Engineer: The target is the twitching motility protein PilT: MIKLITGKKGTGKTKILVDMINNAVKDTNGDLICIEKGAKLTYDISYKVRLVDSDRFAIEGYEAFYGFIAGMFAGNYDIKEIFIDGILKIGGPDFNELGKMLEKLNILSGNDTQIIFTISADNNELPESVMQFV

The starting design is an 86-residue minibinder: GSEPSTIEAELLPLSENIAKAKEAIEYLKENPDGAKYFEGRSDVGFAPVGKKAFMVMFYNKPVDAKREIKNLEKSLKALEAAEAAQ

Predicted structure:
């Protein structure tokens, strides 16, 4: 199940995501994963959350990002929530490719796993393939 | 900052991912108490990206050998299908 936090840079999206992560630690009895470009959130989130720096694993572009997530699900059925800060920095500025990736991830995650993204864009910039998840 | 990362990953050719999945299955069949395999590599996950797939490893995760063999067999089928489609 896909959830999006949208808005231009500086609108508080990362703070919203961090609050969601730290609340999920209190209530979730499964694996929590946070993905970002760089390890900037190290001091902002609980040590119980697995922080992934996309730069360490050559995750560039939406196809590679989808493949990495699919690899995680194949290897770990205990993943409950995945949080992604700054997906445009990982996948790039092509919103149509973003939408294609989100549709594939929605199928992959099903009803059992929530995948939450921050997107540094206003809703009026995003195509329907992305807006369907807002 | 907290260290370490408990996830490692590498984008590898499909043939190498297939070989590693088979090795992991064989290891788990010979070591059915996989839960005692806590400090080593516990899981291998695969999904294709073009002619490669990410090998994803979770460290310090308890392992249920029967469950993980089933997961690896599913991943192996997917990898083999992707290789055959090339």
């Amino acid at each position: 199940m896909i959830k999006l936090i949208t808005g231009k840079k500086g609108t508080g999206k990362t703070k919203i995501l961090v609050d969601m992560i730290n609340n999920a630690v209190k209530d979730t009895n499964g694996d929590l994963i946070c993905i970002e470009k760089g390890a900037k959130l190290t001091y902002d989130i609980s040590y119980k959350v697995r922080l992934v720096d996309s730069d360490r694993f050559a995750i560039e572009g939406y196809e590679a990002f989808y493949g990495f997530i699919a690899g995680m699900f194949a290897g770990n059925y205990d993943i409950k929530e995945i949080f992604i800060d700054g997906i445009l920095k990982i996948g790039g500025p092509d919103f149509n490719e973003l939408g294609k990736m989100l549709e594939k991830l929605n199928i992959l995650s099903g009803n059992d796993t929530q995948i939450i993204f921050t997107i540094s864009a206003d809703n009026n910039e995003l195509p329907e393939s992305v807006m369907q998840f807002v | 900052g907290s260290e370490p990362s408990t996830i490692e990953a590498e984008l590898l050719p499909l043939s190498e991912n297939i070989a590693k999945a088979k090795e992991a299955i064989e290891y788990l069949k010979e070591n059915p108490d996989g839960a005692k395999y806590f400090e080593g590599r516990s899981d291998v996950g695969f999904a294709p990206v073009g002619k490669k797939a990410f090998m994803v490893m979770f460290y310090n995760k308890p392992v249920d050998a029967k469950r993980e063999i089933k997961n690896l067999e599913k991943s192996l089928k997917a990898l083999e299908a992707a290789e055959a489609a090339q």

Where do they meet?

Analyst: Binder strand 1 lies against target Ile33, Arg50, Arg56, Phe57 and Phe68. Strands 2 and 3 cover the target helix from Glu63 to Gly75, and binder helix 2 reaches target Tyr77 and Asp78. All structures and binding changes here are computed, not measured.

Engineer: The starting design is our first reference. Sort the binder mutations p.Gly45Thr, p.Val56Tyr and p.Arg67Tyr, taken together: stronger binder, weaker binder, or no change?

Analyst: A much weaker binder, as predicted. In the reference, binder Gly45 grazes the target helix, Val56 rests on target Phe68, Gly71 and Met72, and Arg67 forms a salt bridge with target Asp78. The variant has no reliable pose. Crowding or the lost charge could be responsible, but this step cannot separate them.

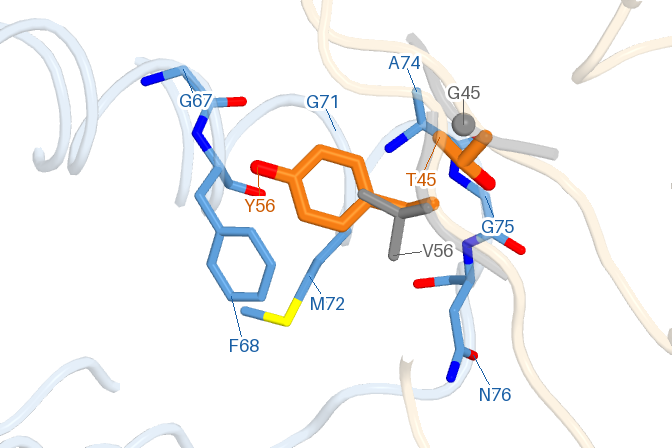
Mutations p.Val56Tyr and p.Gly45Thr are overlaid on the reference pose near target Phe68, Gly71 and Met72, with old side chains gray, new ones orange and target residues blue. These views use one predicted model apiece and draw its polar contacts as dashes; only those that persist from model to model count as bonds in the text.

Engineer: Does p.Ile7Arg reduce the binder's affinity for the target?

Analyst: Yes, predicted affinity falls sharply. Binder Ile7, on strand 1, lies against target Ile33 and Arg50. The variant cannot be placed with confidence, but arginine would plausibly spoil a hydrophobic contact while bringing two positive charges together.

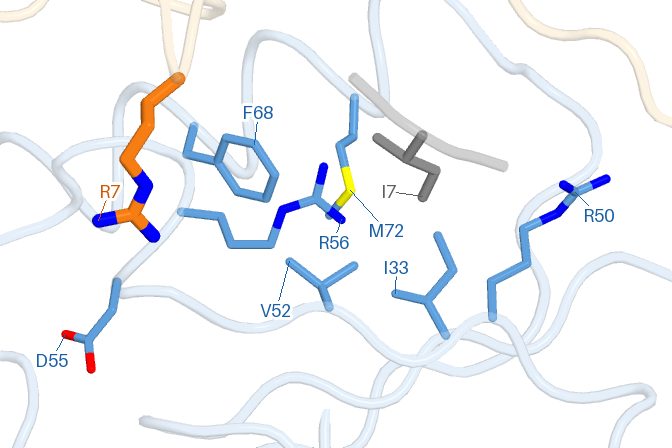
Mutation p.Ile7Arg is overlaid on the reference pose near target Ile33 and Arg50.

Engineer: True or false: p.Phe46Leu makes this a weaker binder.

Analyst: True, it is predicted to be plainly weaker, with no dependable pose. Binder Phe46, on strand 2, only brushes target Gly71 and Ala74, so direct contacts do not explain the loss. The ring may help hold the binder's own sheet in shape.

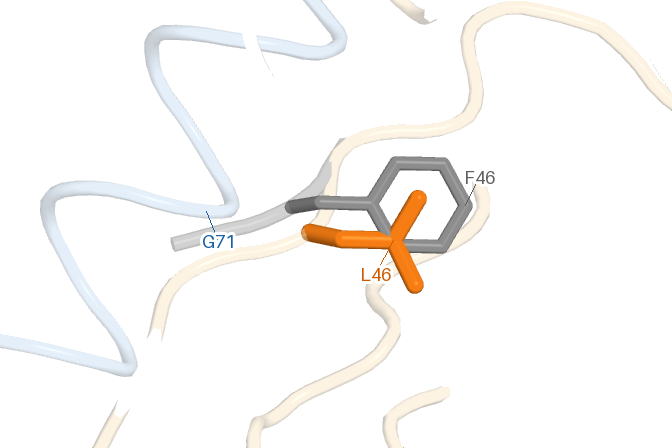
Mutation p.Phe46Leu is shown beside target Gly71.

Engineer: Where does p.Ile7Trp with p.Gly45Thr and p.Lys61Thr belong: stronger, weaker or unchanged?

Analyst: Far weaker in the prediction. Binder Ile7 sits against target Ile33 and Arg50, while Gly45 skims the target helix and the loop residue Lys61 just reaches target Asp31. No trustworthy pose emerges. Tryptophan may be too bulky, or threonine may crowd the space glycine leaves, but neither is tested alone.

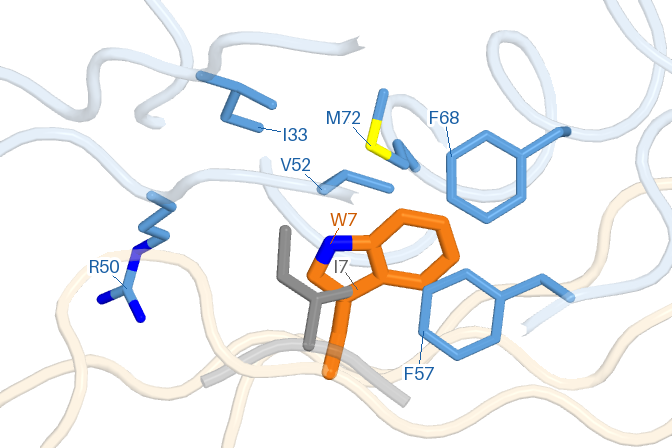
Mutation p.Ile7Trp is overlaid on the reference pose near target Ile33, Arg50 and Val52.

Engineer: Do p.Thr6Trp, p.Ile7Tyr and p.Val49Asn together reduce affinity?

Analyst: Yes, the computed drop is large, and the new contacts are uncertain. Binder Thr6 and Ile7 both lean on target Arg50, and binder Val49 meets target Glu63 and Gly67. This step adds two large rings to strand 1 and a polar amide to strand 2, so either patch could be disrupted.

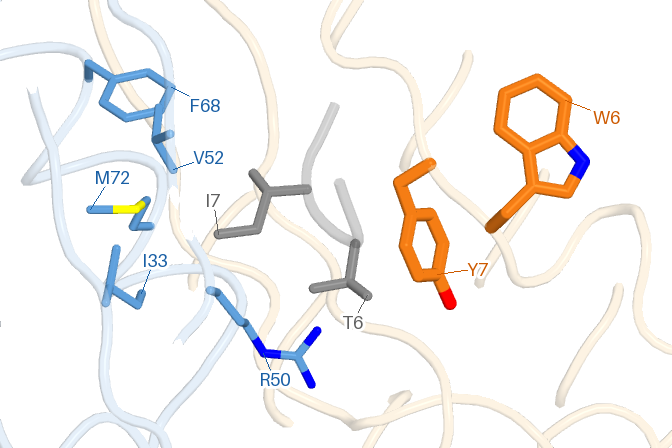
Mutations p.Ile7Tyr and p.Thr6Trp are overlaid on the reference pose near target Ile33 and Arg50.

Engineer: True or false: combining p.Glu8Lys, p.Asp43Pro and p.Val49Met weakens binding.

Analyst: True, modelled binding is much weaker, without a settled pose. Binder Glu8 pairs with target Arg56, which lysine would tend to repel. Proline could distort the binder loop where Asp43 touches target Gly75, and methionine needs more room than valine against the target helix. Any of these may contribute.

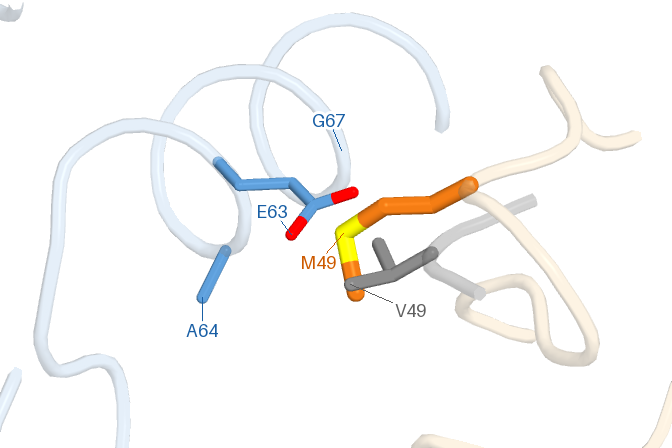
Mutation p.Val49Met is shown with target Glu63, Ala64 and Gly67.

Engineer: Sort p.Ala9Tyr: stronger binder, weaker binder, or no change?

Analyst: Weaker, by a wide predicted margin. The methyl group of binder Ala9, on strand 1, tucks against target Phe57 and Phe68. The variant has no convincing placement, and the likely reason is that those two rings leave no room for a third.

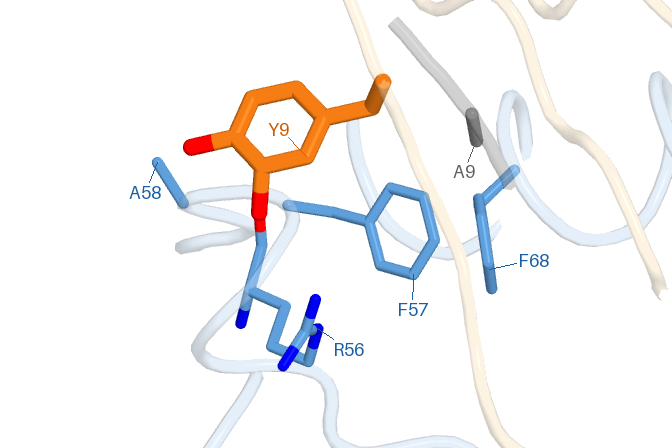
Mutation p.Ala9Tyr is shown with target Phe57 and Phe68.

Engineer: Does p.Val49Asn alone reduce affinity?

Analyst: Yes, it is expected to reduce it greatly. Binder Val49 presses on target Glu63 and Gly67, and with asparagine the pose becomes uncertain. The two side chains are similar in size, which suggests a cost for burying a polar amide without hydrogen-bond partners.

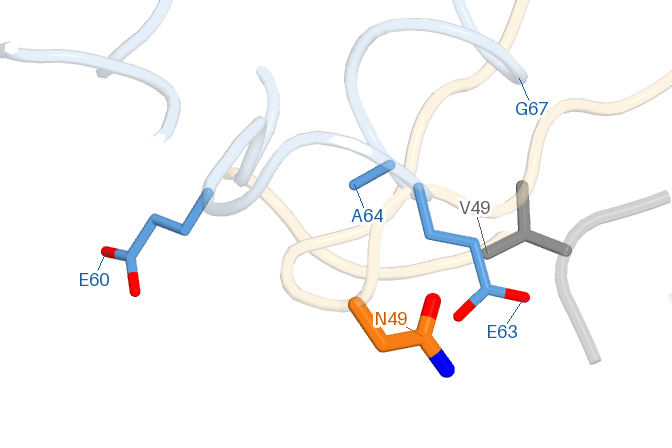
Mutation p.Val49Asn is overlaid on the reference pose near target Glu63 and Gly67.

Engineer: True or false: p.Ser5Tyr makes the binder weaker.

Analyst: False, it is predicted to become much stronger. Binder Ser5, in the loop before strand 1, has no lasting contact with the target. Tyrosine hydrogen-bonds to target Asp31 and lies against both Asp31 and Arg50. Its reach appears to extend the interface, with a ring for packing and a hydroxyl suited to this polar edge. This variant becomes the reference.

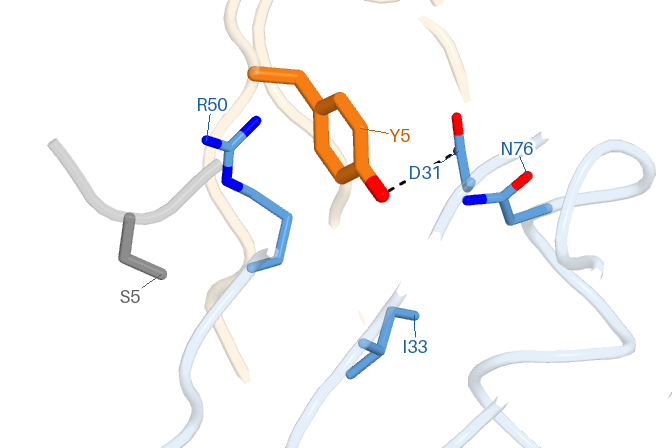
Mutation p.Ser5Tyr is shown near target Asp31 and Arg50, with the old binder overlaid on the new pose.

Engineer: With Tyr5 carried forward, is p.Phe58Ala stronger, weaker or unchanged?

Analyst: Much weaker, by prediction. Binder Phe58, on strand 3, covers target Met72, Gly75 and Asn76, whereas alanine keeps no steady contact. Elsewhere, the backbone of binder Gly50 gains a hydrogen bond to target Glu63, and binder Lys61 trades packing for a hydrogen bond at target Asn76. These apparently cannot replace the surface the ring buries.

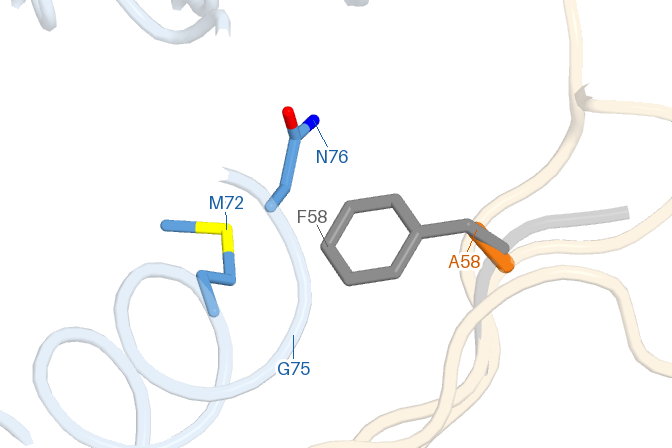
Mutation p.Phe58Ala is shown with target Met72, Gly75 and Asn76.

Engineer: Do p.Ile7Tyr, p.Ala47Asn and p.Val49Asn together lower affinity?

Analyst: Yes, computed affinity drops steeply, and no clear pose remains. In the reference, binder Ile7 touches target Ile33, Ala47 touches target Gly67 and Ala70, and Val49 touches target Glu63. All three become more polar. Since p.Val49Asn is damaging alone in the starting design, it might account for this without the others.

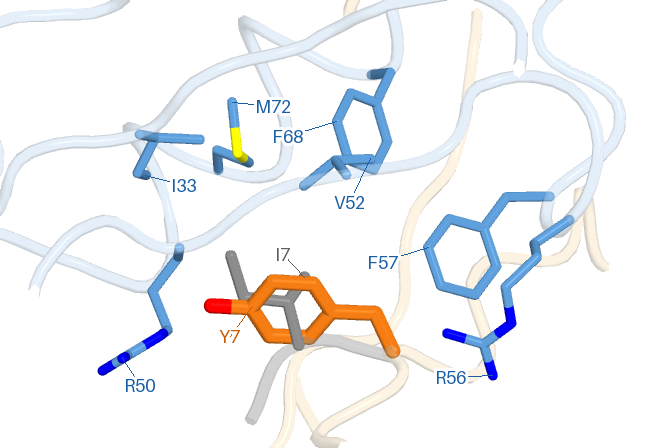
Mutation p.Ile7Tyr is overlaid on the reference pose near target Ile33, Arg50 and Val52.

Engineer: True or false: p.Val44Phe, p.Gly45Gln and p.Phe46Asn jointly weaken binding.

Analyst: True, predicted binding is far weaker, and the variant's placement is unreliable. These binder strand 2 residues only skim the target around Gly71, Ala74 and Gly75. Light contact need not mean spare room: larger side chains could push sheet and helix apart, or losing binder Phe46 could unsettle the fold.

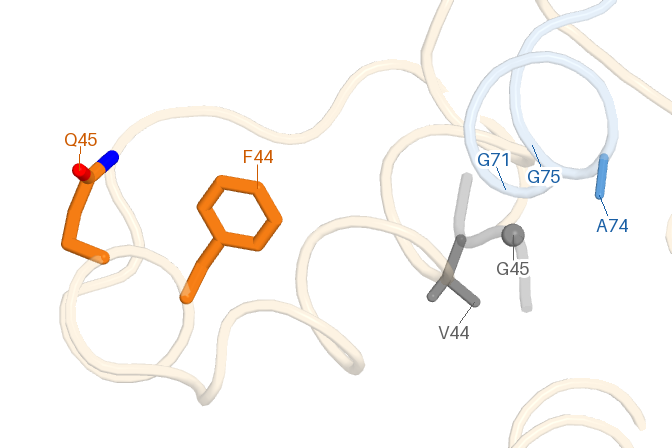
Mutations p.Gly45Gln and p.Val44Phe are overlaid on the reference pose near target Gly71, Ala74 and Gly75.

Engineer: Sort the combination of p.Glu8Tyr, p.Val56Ile and p.Asn71Lys: stronger, weaker, or no change?

Analyst: A plainly stronger binder in the prediction. Binder Tyr8 gives up glutamate's salt bridge to target Arg56 but stays against target Phe57. Binder Ile56 meets target Phe68, Gly71 and Met72, as valine does. On helix 2, binder Lys71 still leans on target Tyr77, but hydrogen-bonds to the backbone of target Gly75 instead of to that tyrosine.

Binder Ala47 also loses touch with target Gly67, and binder Lys61 loses a salt bridge to target Asp31. Aromatic packing or lysine's reach may outweigh the losses, though this step isolates neither. All three mutations join the reference.

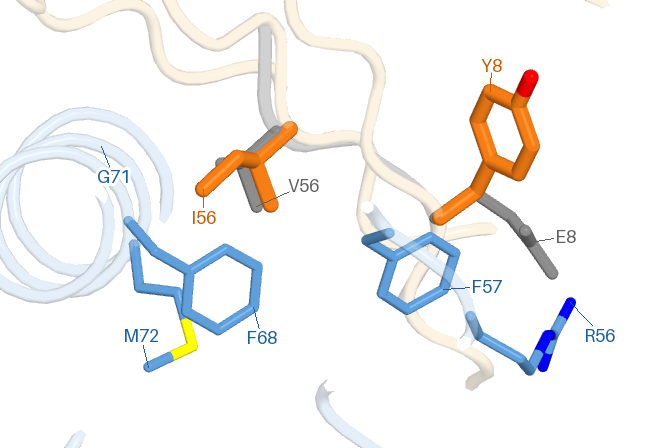
Mutations p.Val56Ile and p.Glu8Tyr are shown with target Arg56, Phe57, Phe68 and Met72.

Engineer: Does the reversion p.Ile56Val reduce affinity?

Analyst: No, modelled affinity stays about the same. Either side chain contacts target Phe68, Gly71 and Met72, although binder Val49 slips away from target Ala64. The extra carbon seems to matter little, which points to binder position 8, 71 or both for the previous gain. The reference keeps Ile56.

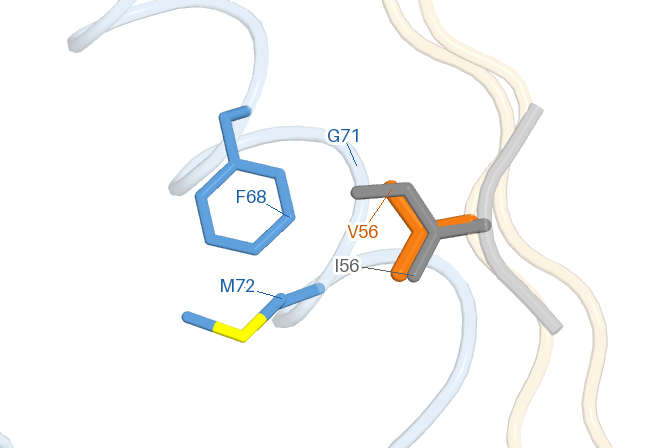
Mutation p.Ile56Val is shown with target Phe68, Gly71 and Met72.

Engineer: True or false: p.Tyr8Asp, p.Ile56Val and p.Lys71Ser together make a weaker binder.

Analyst: True, it is expected to be much weaker. Binder Asp8 scarcely reaches target Phe57, and Ser71 bonds to the backbone of target Ala74 in place of lysine's contacts with target Gly75 and Tyr77. Binder Phe54 loses target Ile59, while binder Ala47 and Arg67 pick up target Gly67 and Tyr77, respectively. Binder Val56 keeps the same partners and is roughly neutral alone, so the shorter side chains at 8 and 71 are the likelier cause.

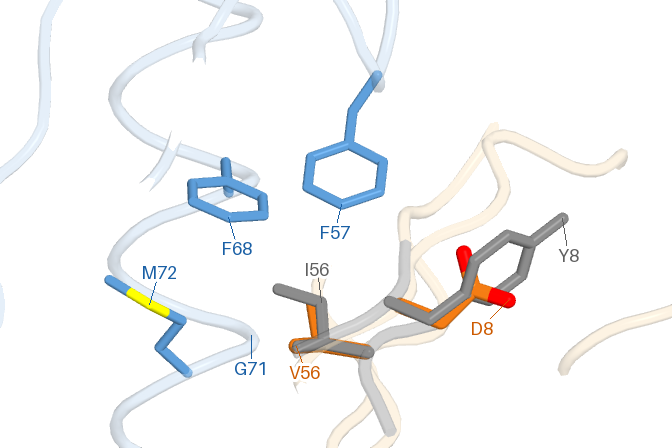
Mutations p.Ile56Val and p.Tyr8Asp are shown with target Phe57, Phe68 and Met72.

Engineer: Which bin takes p.Phe54Asn: stronger, weaker or unchanged?

Analyst: Weaker, with a large predicted loss. Binder Phe54, on strand 3, nestles among target Ile59, Ala64, Gly67 and Phe68. The variant yields no credible pose, probably because a small polar amide cannot fill that hydrophobic hollow.

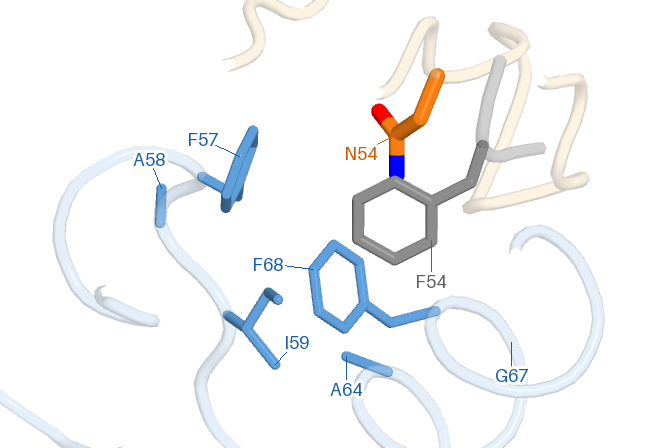
Mutation p.Phe54Asn is shown with target Ile59, Ala64, Gly67 and Phe68.

Engineer: Which design comes out best overall?

Analyst: The one carrying p.Ser5Tyr, p.Glu8Tyr, p.Val56Ile and p.Asn71Lys. It is predicted to bind far better than the start, with a confidently modelled interface.

Its sequence is: GSEPYTIYAELLPLSENIAKAKEAIEYLKENPDGAKYFEGRSDVGFAPVGKKAFMIMFYNKPVDAKREIKKLEKSLKALEAAEAAQ

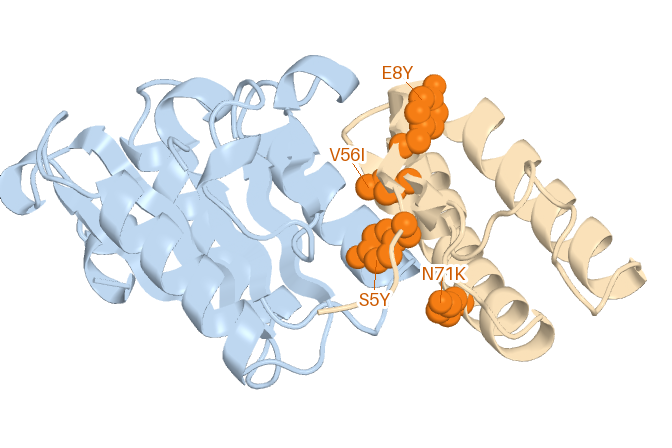
The whole complex shows the target in pale blue and the binder in pale orange, with side chains that differ from the start as orange spheres.

Engineer: What does this target want from a binder?

Analyst: The predictions favor a close hydrophobic fit over the target helix, whose glycines let a sheet approach closely. On the binder, that means aromatic rings at 54 and 58, valine or isoleucine at 56, and nonpolar Val49. Alongside, they favor binder Ile7 against target Ile33, and small Ala9 against target Phe57 and Phe68.

At the edges, they favor reach. The clearest case is binder Tyr5, meeting target Asp31 and Arg50. Binder Tyr8 against target Phe57 and Lys71 against target Gly75 and Tyr77 are supported only as a pair.

They disfavor asparagine at binder position 49 or 54, arginine at 7, tyrosine at 9, and removing the ring at 46 or 58. Added bulk at 7, 44 or 45 also looks risky, though the rings at 7 and the changes at 44 and 45 appear only in combined mutations.